# Substitutions in a minibinder against a Marispirochaeta Fe-S metabolism protein

The target was an Fe-S metabolism associated domain-containing protein from Marispirochaeta, or possibly one domain of it.

Target sequence: MCVRISDLREDLNLLSSWEERFEYVIDLGKDLPAFPENRKTEEYRVRGCMSRVWVYPRWEETDNTRVFRLLVESDSAIVKGLAAVLVMRYDGVPEADLPEDSSDGLFSELGFAEHISPSRRNGLAALEGRIRSFIDG

Starting minibinder, 69 residues: MKHYILSQEEYLALVKLLVDLIEARRRGEDNNPSESLRRRIRAAQRRFGVQGMTTDEIIRFLLKVLLNQ

Modelled complex:
Amino acid sequence: MCVRISDLREDLNLLSSWEERFEYVIDLGKDLPAFPENRKTEEYRVRGCMSRVWVYPRWEETDNTRVFRLLVESDSAIVKGLAAVLVMRYDGVPEADLPEDSSDGLFSELGFAEHISPSRRNGLAALEGRIRSFIDG
Amino acid sequence: MKHYILSQEEYLALVKLLVDLIEARRRGEDNNPSESLRRRIRAAQRRFGVQGMTTDEIIRFLLKVLLNQ
Repeated sequence: MCVRISDLREDLNLLSSWEERFEYVIDLGKDLPAFPENRKTEEYRVRGCMSRVWVYPRWEETDNTRVFRLLVESDSAIVKGLAAVLVMRYDGVPEADLPEDSSDGLFSELGFAEHISPSRRNGLAALEGRIRSFIDG
Repeated sequence: MKHYILSQEEYLALVKLLVDLIEARRRGEDNNPSESLRRRIRAAQRRFGVQGMTTDEIIRFLLKVLLNQ
């Protein structure tokens, strides 16, 4: 993912409605790097929604630090779009710079929170929790 | 807005319809959709008891329904 989270905020602030912002986010999901087919396994599967979701977190080692890398996949463009916001937040970020707070504030800022069902919010929290567990563990 | 209960099959079909509509609009094709797309739009309108919607209105409606799942 080449777009930084600050660039995402700037782009979305130019859009007048949450619907337009969410369409933009669906497009971000379409542009995510391909998810390896051999990683679409139960090990990488995240449960708790009507669609299938996979997450592949990993570290890329450098000289004296490591950079977090994150791939996500879903058979739902809605879910993949929401997950792309998490990718924008975490992917390519050095360990010392990784966010420590949840993405709930960001989804509220983008105007999505009141339009996402409790079940879907729980699924996003589970996905972010899986990411955090890998980072912290 | 009404809350709709969708099967997994219905949900995924409607997500695909949503994406196809957004793409058709991007290509300037929303005023002359394919017969297959028109049938899918009509089926969705019957399922939800709605009619007379522009492409933009259908996209917004589907977003609301699908995000509430």

The target site combined hydrophobic helical residues (W18, F22, I26, I78) with acidic neighbours (E19, E23, D27) and loops around S76 and S117. The binder faced it with helices 1 and 3. All structures and binding outcomes here were computed, and none was measured. Each candidate was made from, and compared with, the best binder so far, called the parent sequence.

## I22M and V50I

Binder I22, in helix 1, rested against target E23, while loop residue V50 had no steady target contact. Together, I22M and V50I improved predicted binding, and both were carried forward. M22 reached target I26 as well as E23, and I50 still made no steady contact. Methionine's longer reach may have helped, but neither substitution was tested alone.

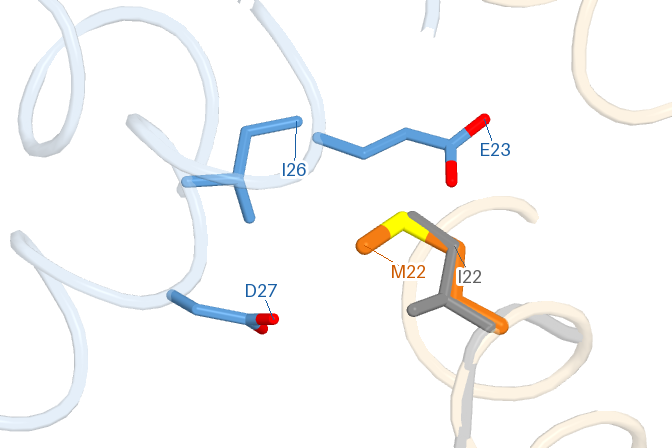
I22M with target E23, I26 and D27, showing the old side chain in gray, the new one in orange and target residues in blue. Throughout, dashed lines are the polar contacts of just the one model drawn; the discussion ignores those that don't recur across predictions.

## I59Y and K64V

In binder helix 3, I59 touched target E23, and K64 lay against target W18 while forming a salt bridge with E19. The computed read on I59Y with K64V was probably no real difference in affinity, so the parent sequence stayed. Y59 added a hydrogen bond to target E23, while V64 kept W18 but lost the salt bridge. These changes may have offset each other.

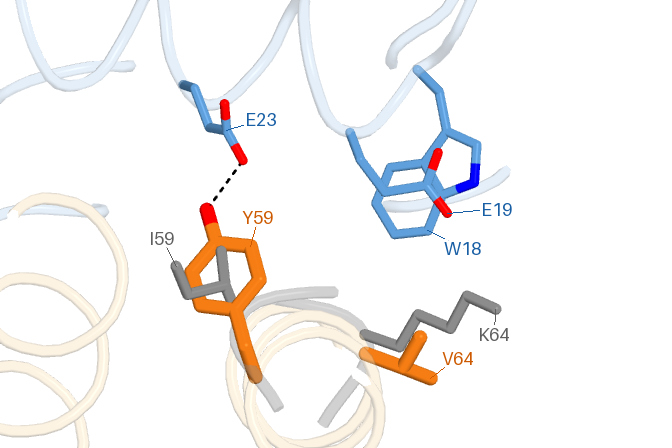
K64V and I59Y with target W18, E19 and E23.

## K64I and N68T

This candidate replaced the same lysine along with N68, which grazed target S117 from the end of helix 3. Predicted binding was on par with that of the parent sequence, which was retained. I64 still met target W18, and T68 brushed H115 and S117. The salt bridge from binder position 64 appeared dispensable.

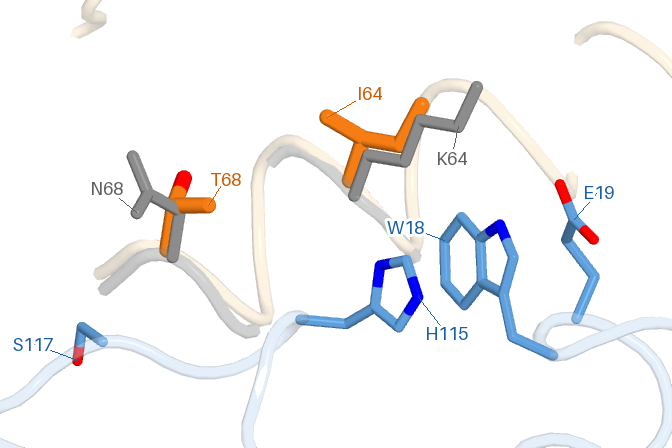
K64I and N68T with target W18, E19, H115 and S117.

## I59K and L66Y

Binder I59 touched target E23, while L66, also in helix 3, sat against target I78 and hydrogen-bonded through its backbone to R120. The model suggested that I59K with L66Y severely hindered recognition, and the pair was dropped. The binder could not be placed with confidence. Tyrosine may have been too bulky beside target I78, but its effect could not be separated from the lysine's.

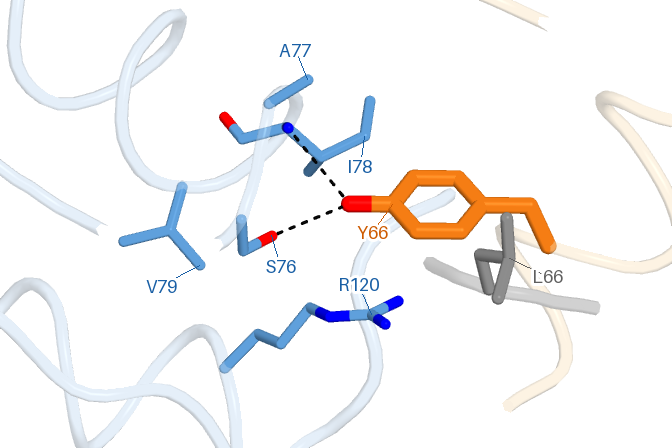
L66Y with target S76, A77, I78, V79 and R120.

## L18S

L18, in binder helix 1, leaned on target I78. In silico, the L18S candidate's affinity declined sharply relative to the parent sequence, so leucine stayed. S18 made no lasting target contact, probably because a short, polar side chain could not cover the hydrophobic isoleucine.

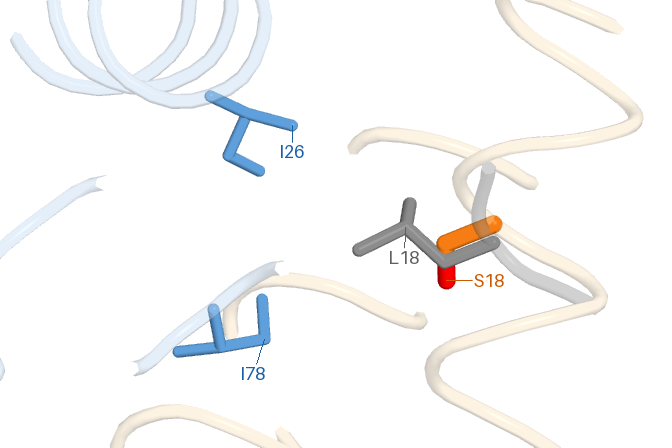
L18S with target I26 and I78.

## Q8N

Q8, in binder helix 1, hydrogen-bonded to the backbone of target M50. The predicted binding call for Q8N was a gain, and it entered the parent sequence. N8, shorter by a methylene, only skimmed M50. The contacts did not explain the improvement.

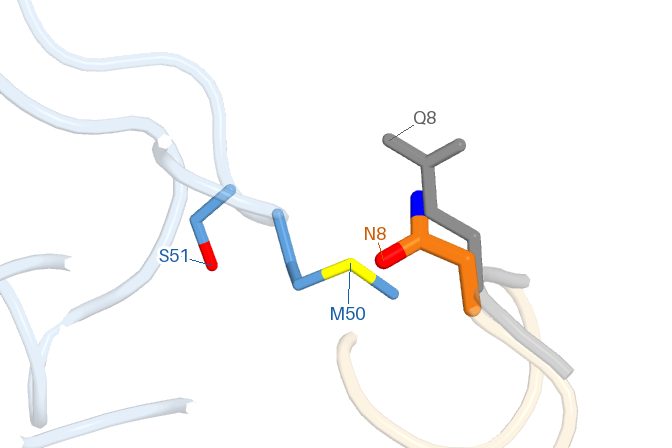
Q8N with target M50 and S51.

## L63F

L63, in binder helix 3, contacted target W18 and E19. L63F improved modelled binding to the target and was carried forward. F63 kept those partners and extended to target F22, E23 and I26, while binder L67 gained target I78 and H115. The flat, nonpolar ring probably filled this partly aromatic surface more completely than leucine.

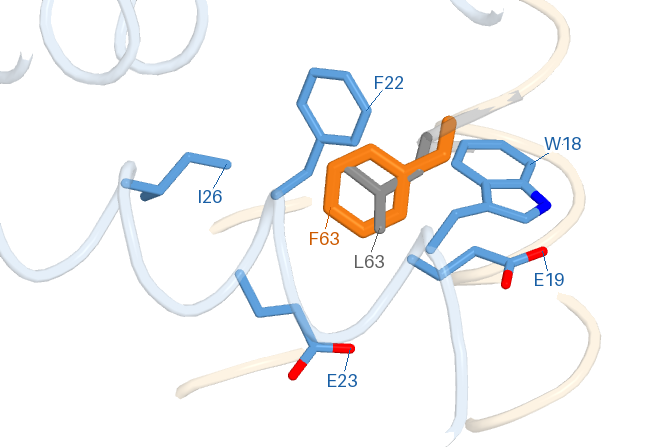
L63F with target W18, E19, F22, E23 and I26.

## N68T

Binder N68, in glancing contact with target S117, was now changed alone. The model's read on N68T was probably no real difference in affinity, and asparagine stayed. T68 touched S117 just as lightly, consistent with a position at the interface's edge.

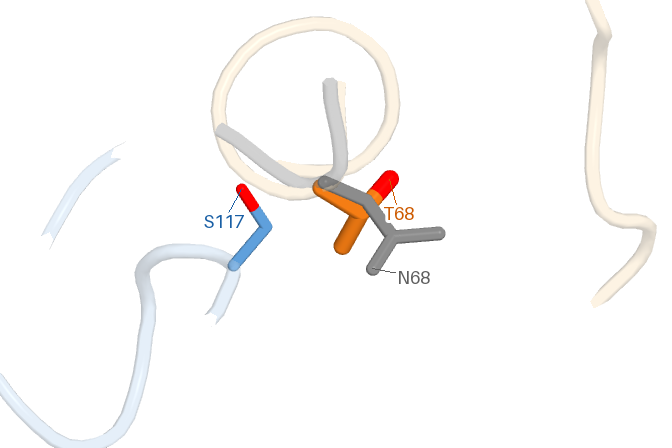
N68T with target S117.

## R26K

R26, in binder helix 1, formed a salt bridge with target D27, close to the like charge of target K30. Computed binding after R26K matched that of the parent sequence, which was kept. K26 preserved both relationships, suggesting that either long, positive side chain could serve.

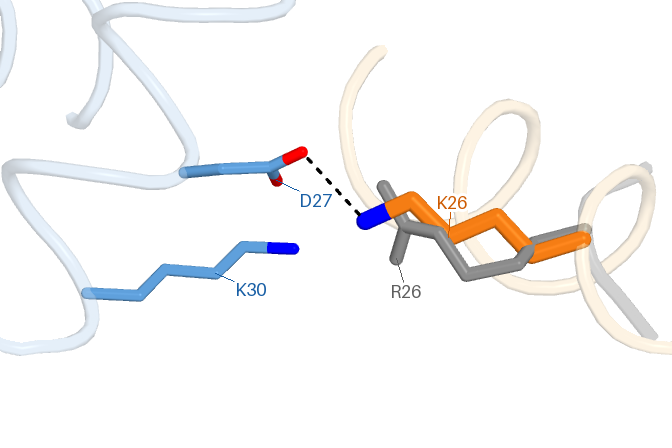
R26K with target D27 and K30.

## R26G

R26G removed the binder side chain that paired with target D27. The model suggested that this hindered recognition, and it was not adopted. G26 had no steady target contact. The missing salt bridge was a likely cause, although glycine may also have loosened the helix.

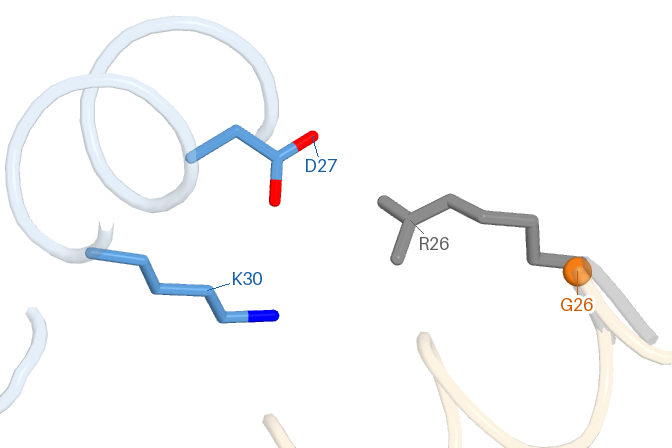
R26G with target D27 and K30.

## F63I and N68S

Binder F63 spanned target W18, E19, F22, E23 and I26, while N68 grazed target S117. In silico, affinity with F63I and N68S declined relative to the parent sequence, and neither was kept. I63 lost target E19 and E23, and S68 brushed H115 and S117. Binder V15 and L18 came away from target I78, despite some new contacts along helix 3. Losing the ring was a plausible cause, though neither substitution was isolated.

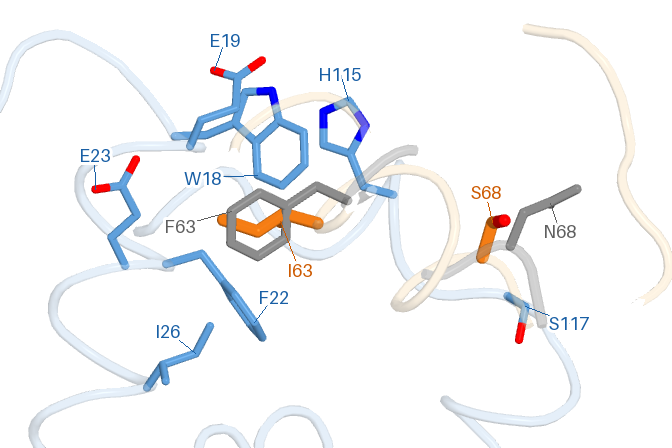
F63I and N68S with target W18, E19, F22, E23, I26, H115 and S117.

## F63M

F63M exchanged the binder ring lying between target W18 and I26 for a flexible chain. The computed binding call was a large loss, so phenylalanine stayed. M63 touched target E19, F22 and E23 but missed W18 and I26, and binder L67 lost target I78. Hydrophobic character without the ring's shape was apparently insufficient.

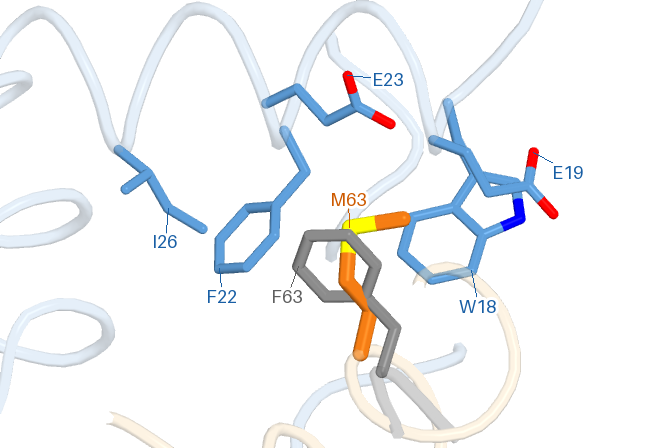
F63M with target W18, E19, F22, E23 and I26.

## N68H

N68H put an imidazole where the binder's asparagine had skimmed target S117. It did not appreciably move predicted binding and was not carried forward. H68 made only faint contact with target H115 and S117, again suggesting a peripheral position.

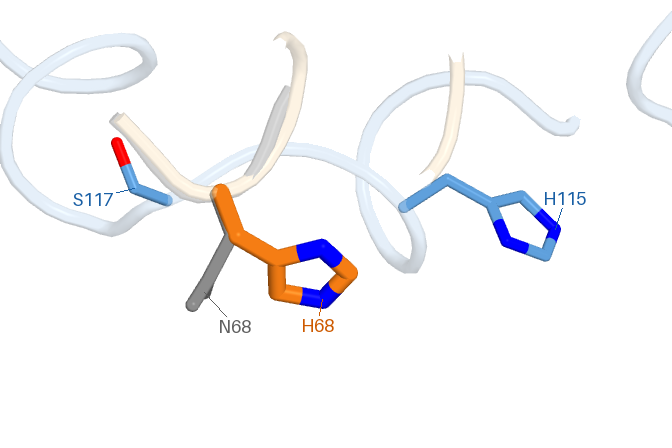
N68H with target H115 and S117.

## L12T and R26K

In binder helix 1, L12 covered target loop residues D75 and S76, and R26 paired with target D27. The modelled read on L12T with R26K was probably a loss in affinity, and the parent sequence stood. K26 kept the salt bridge, but T12 no longer held the loop. Because R26K alone had been neutral, the shorter threonine was the likelier cause.

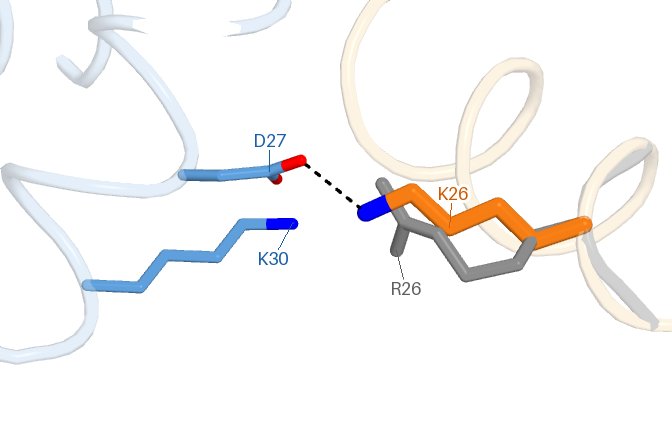
R26K with target D27 and K30.

## M22H

Binder M22 lay across target E23 and I26. Predicted binding after M22H was far worse than that of the parent sequence, so methionine remained. No reliable bound arrangement emerged. A rigid, polar ring may have fitted poorly where both isoleucine and methionine had offered nonpolar packing.

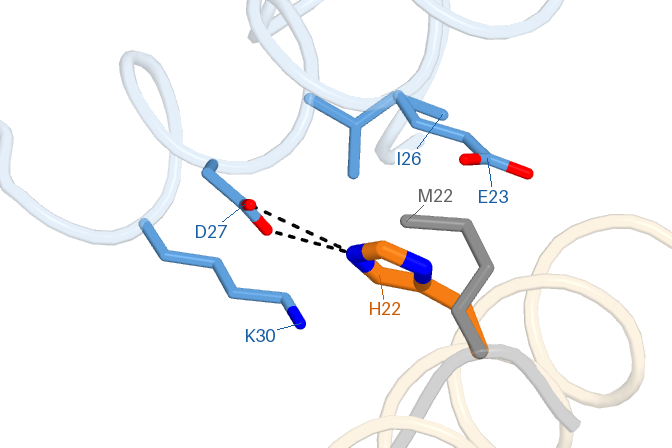
M22H with target E23, I26, D27 and K30.

## F63H

F63H placed a smaller, polar ring at the binder position facing target W18, F22 and I26. The model suggested that it greatly hindered recognition, and it was set aside. The complex was too uncertain to assign contacts. Burying histidine's nitrogens against hydrophobic side chains may have been costly.

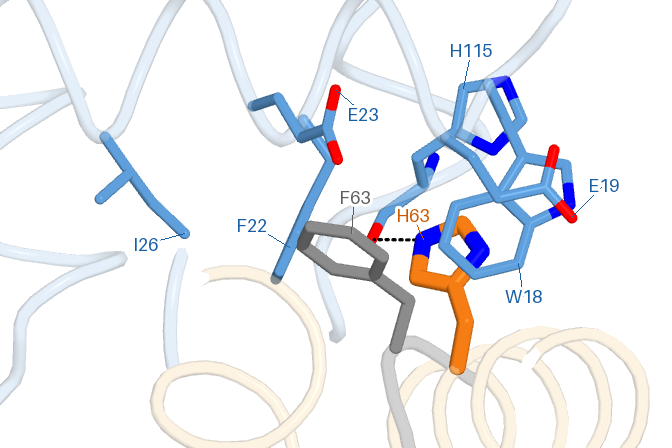
F63H with target W18, E19, F22, E23, I26 and H115.

## F63W

F63W enlarged the binder ring that contacted target W18, E19, F22, E23 and I26. In silico, affinity fell far below that of the parent sequence, and the substitution was rejected. W63 reached target I78 but left E23. Although some contacts formed elsewhere, binder L18, M22 and R60 lost target I78, I26 and E19, respectively. The larger indole probably disturbed the surrounding packing.

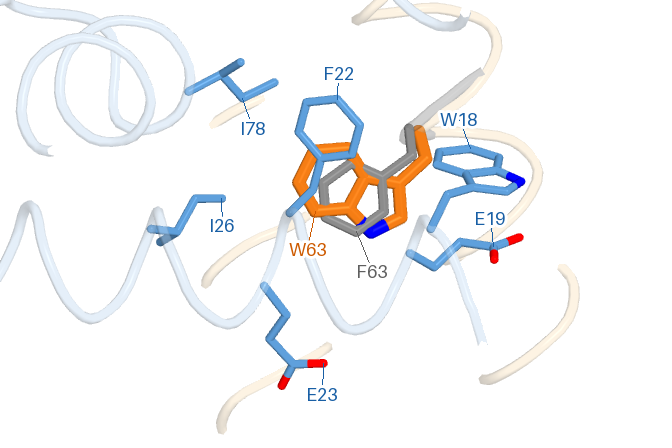
F63W with target W18, E19, F22, E23, I26 and I78.

## The design with Q8N, I22M, V50I and L63F

The best candidate overall was the one made by L63F, which also carried Q8N, I22M and V50I. Its predicted binding was far better than the starting design's, and its interface was modelled with confidence.

Final sequence: MKHYILSNEEYLALVKLLVDLMEARRRGEDNNPSESLRRRIRAAQRRFGIQGMTTDEIIRFLFKVLLNQ

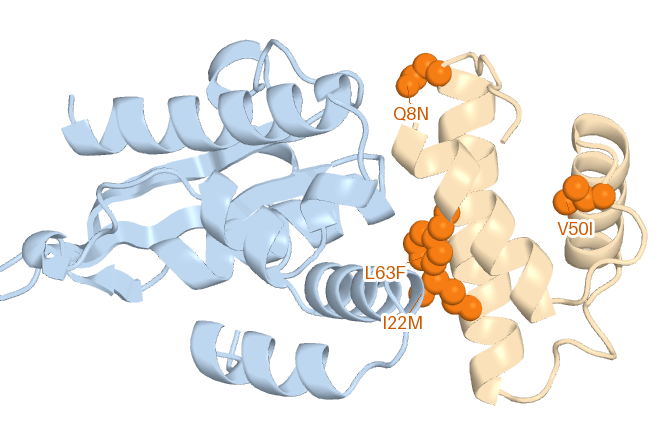
The final complex, with the target in pale blue, the binder in pale orange and side chains that differ from the start as orange spheres.

## What the predictions favored

On binder helix 3, the predictions favored phenylalanine at 63, against target W18, F22 and I26. Leucine and isoleucine were poorer, the latter tested with N68S, and methionine, histidine and tryptophan were far poorer. Nearby, binder L66 and L67 covered target I78, and L67 made a backbone hydrogen bond with target S117.

On helix 1, they favored nonpolar side chains with enough reach: leucine at 12 for target D75 and S76, leucine at 18 for target I78, and methionine at 22, introduced with V50I, for target E23 and I26. Position 26 suited arginine or lysine opposite target D27, and asparagine was preferred to glutamine at 8 for unclear reasons. Binder Y11 hydrogen-bonded to target S76 and R120, and R25 paired with target E23, but neither was varied.

Binder positions 64 and 68 tolerated change without evident benefit. The predictions argued against short polar residues at 12 and 18, histidine at 22, glycine at 26, the I59K and L66Y pair, and every tested replacement for F63.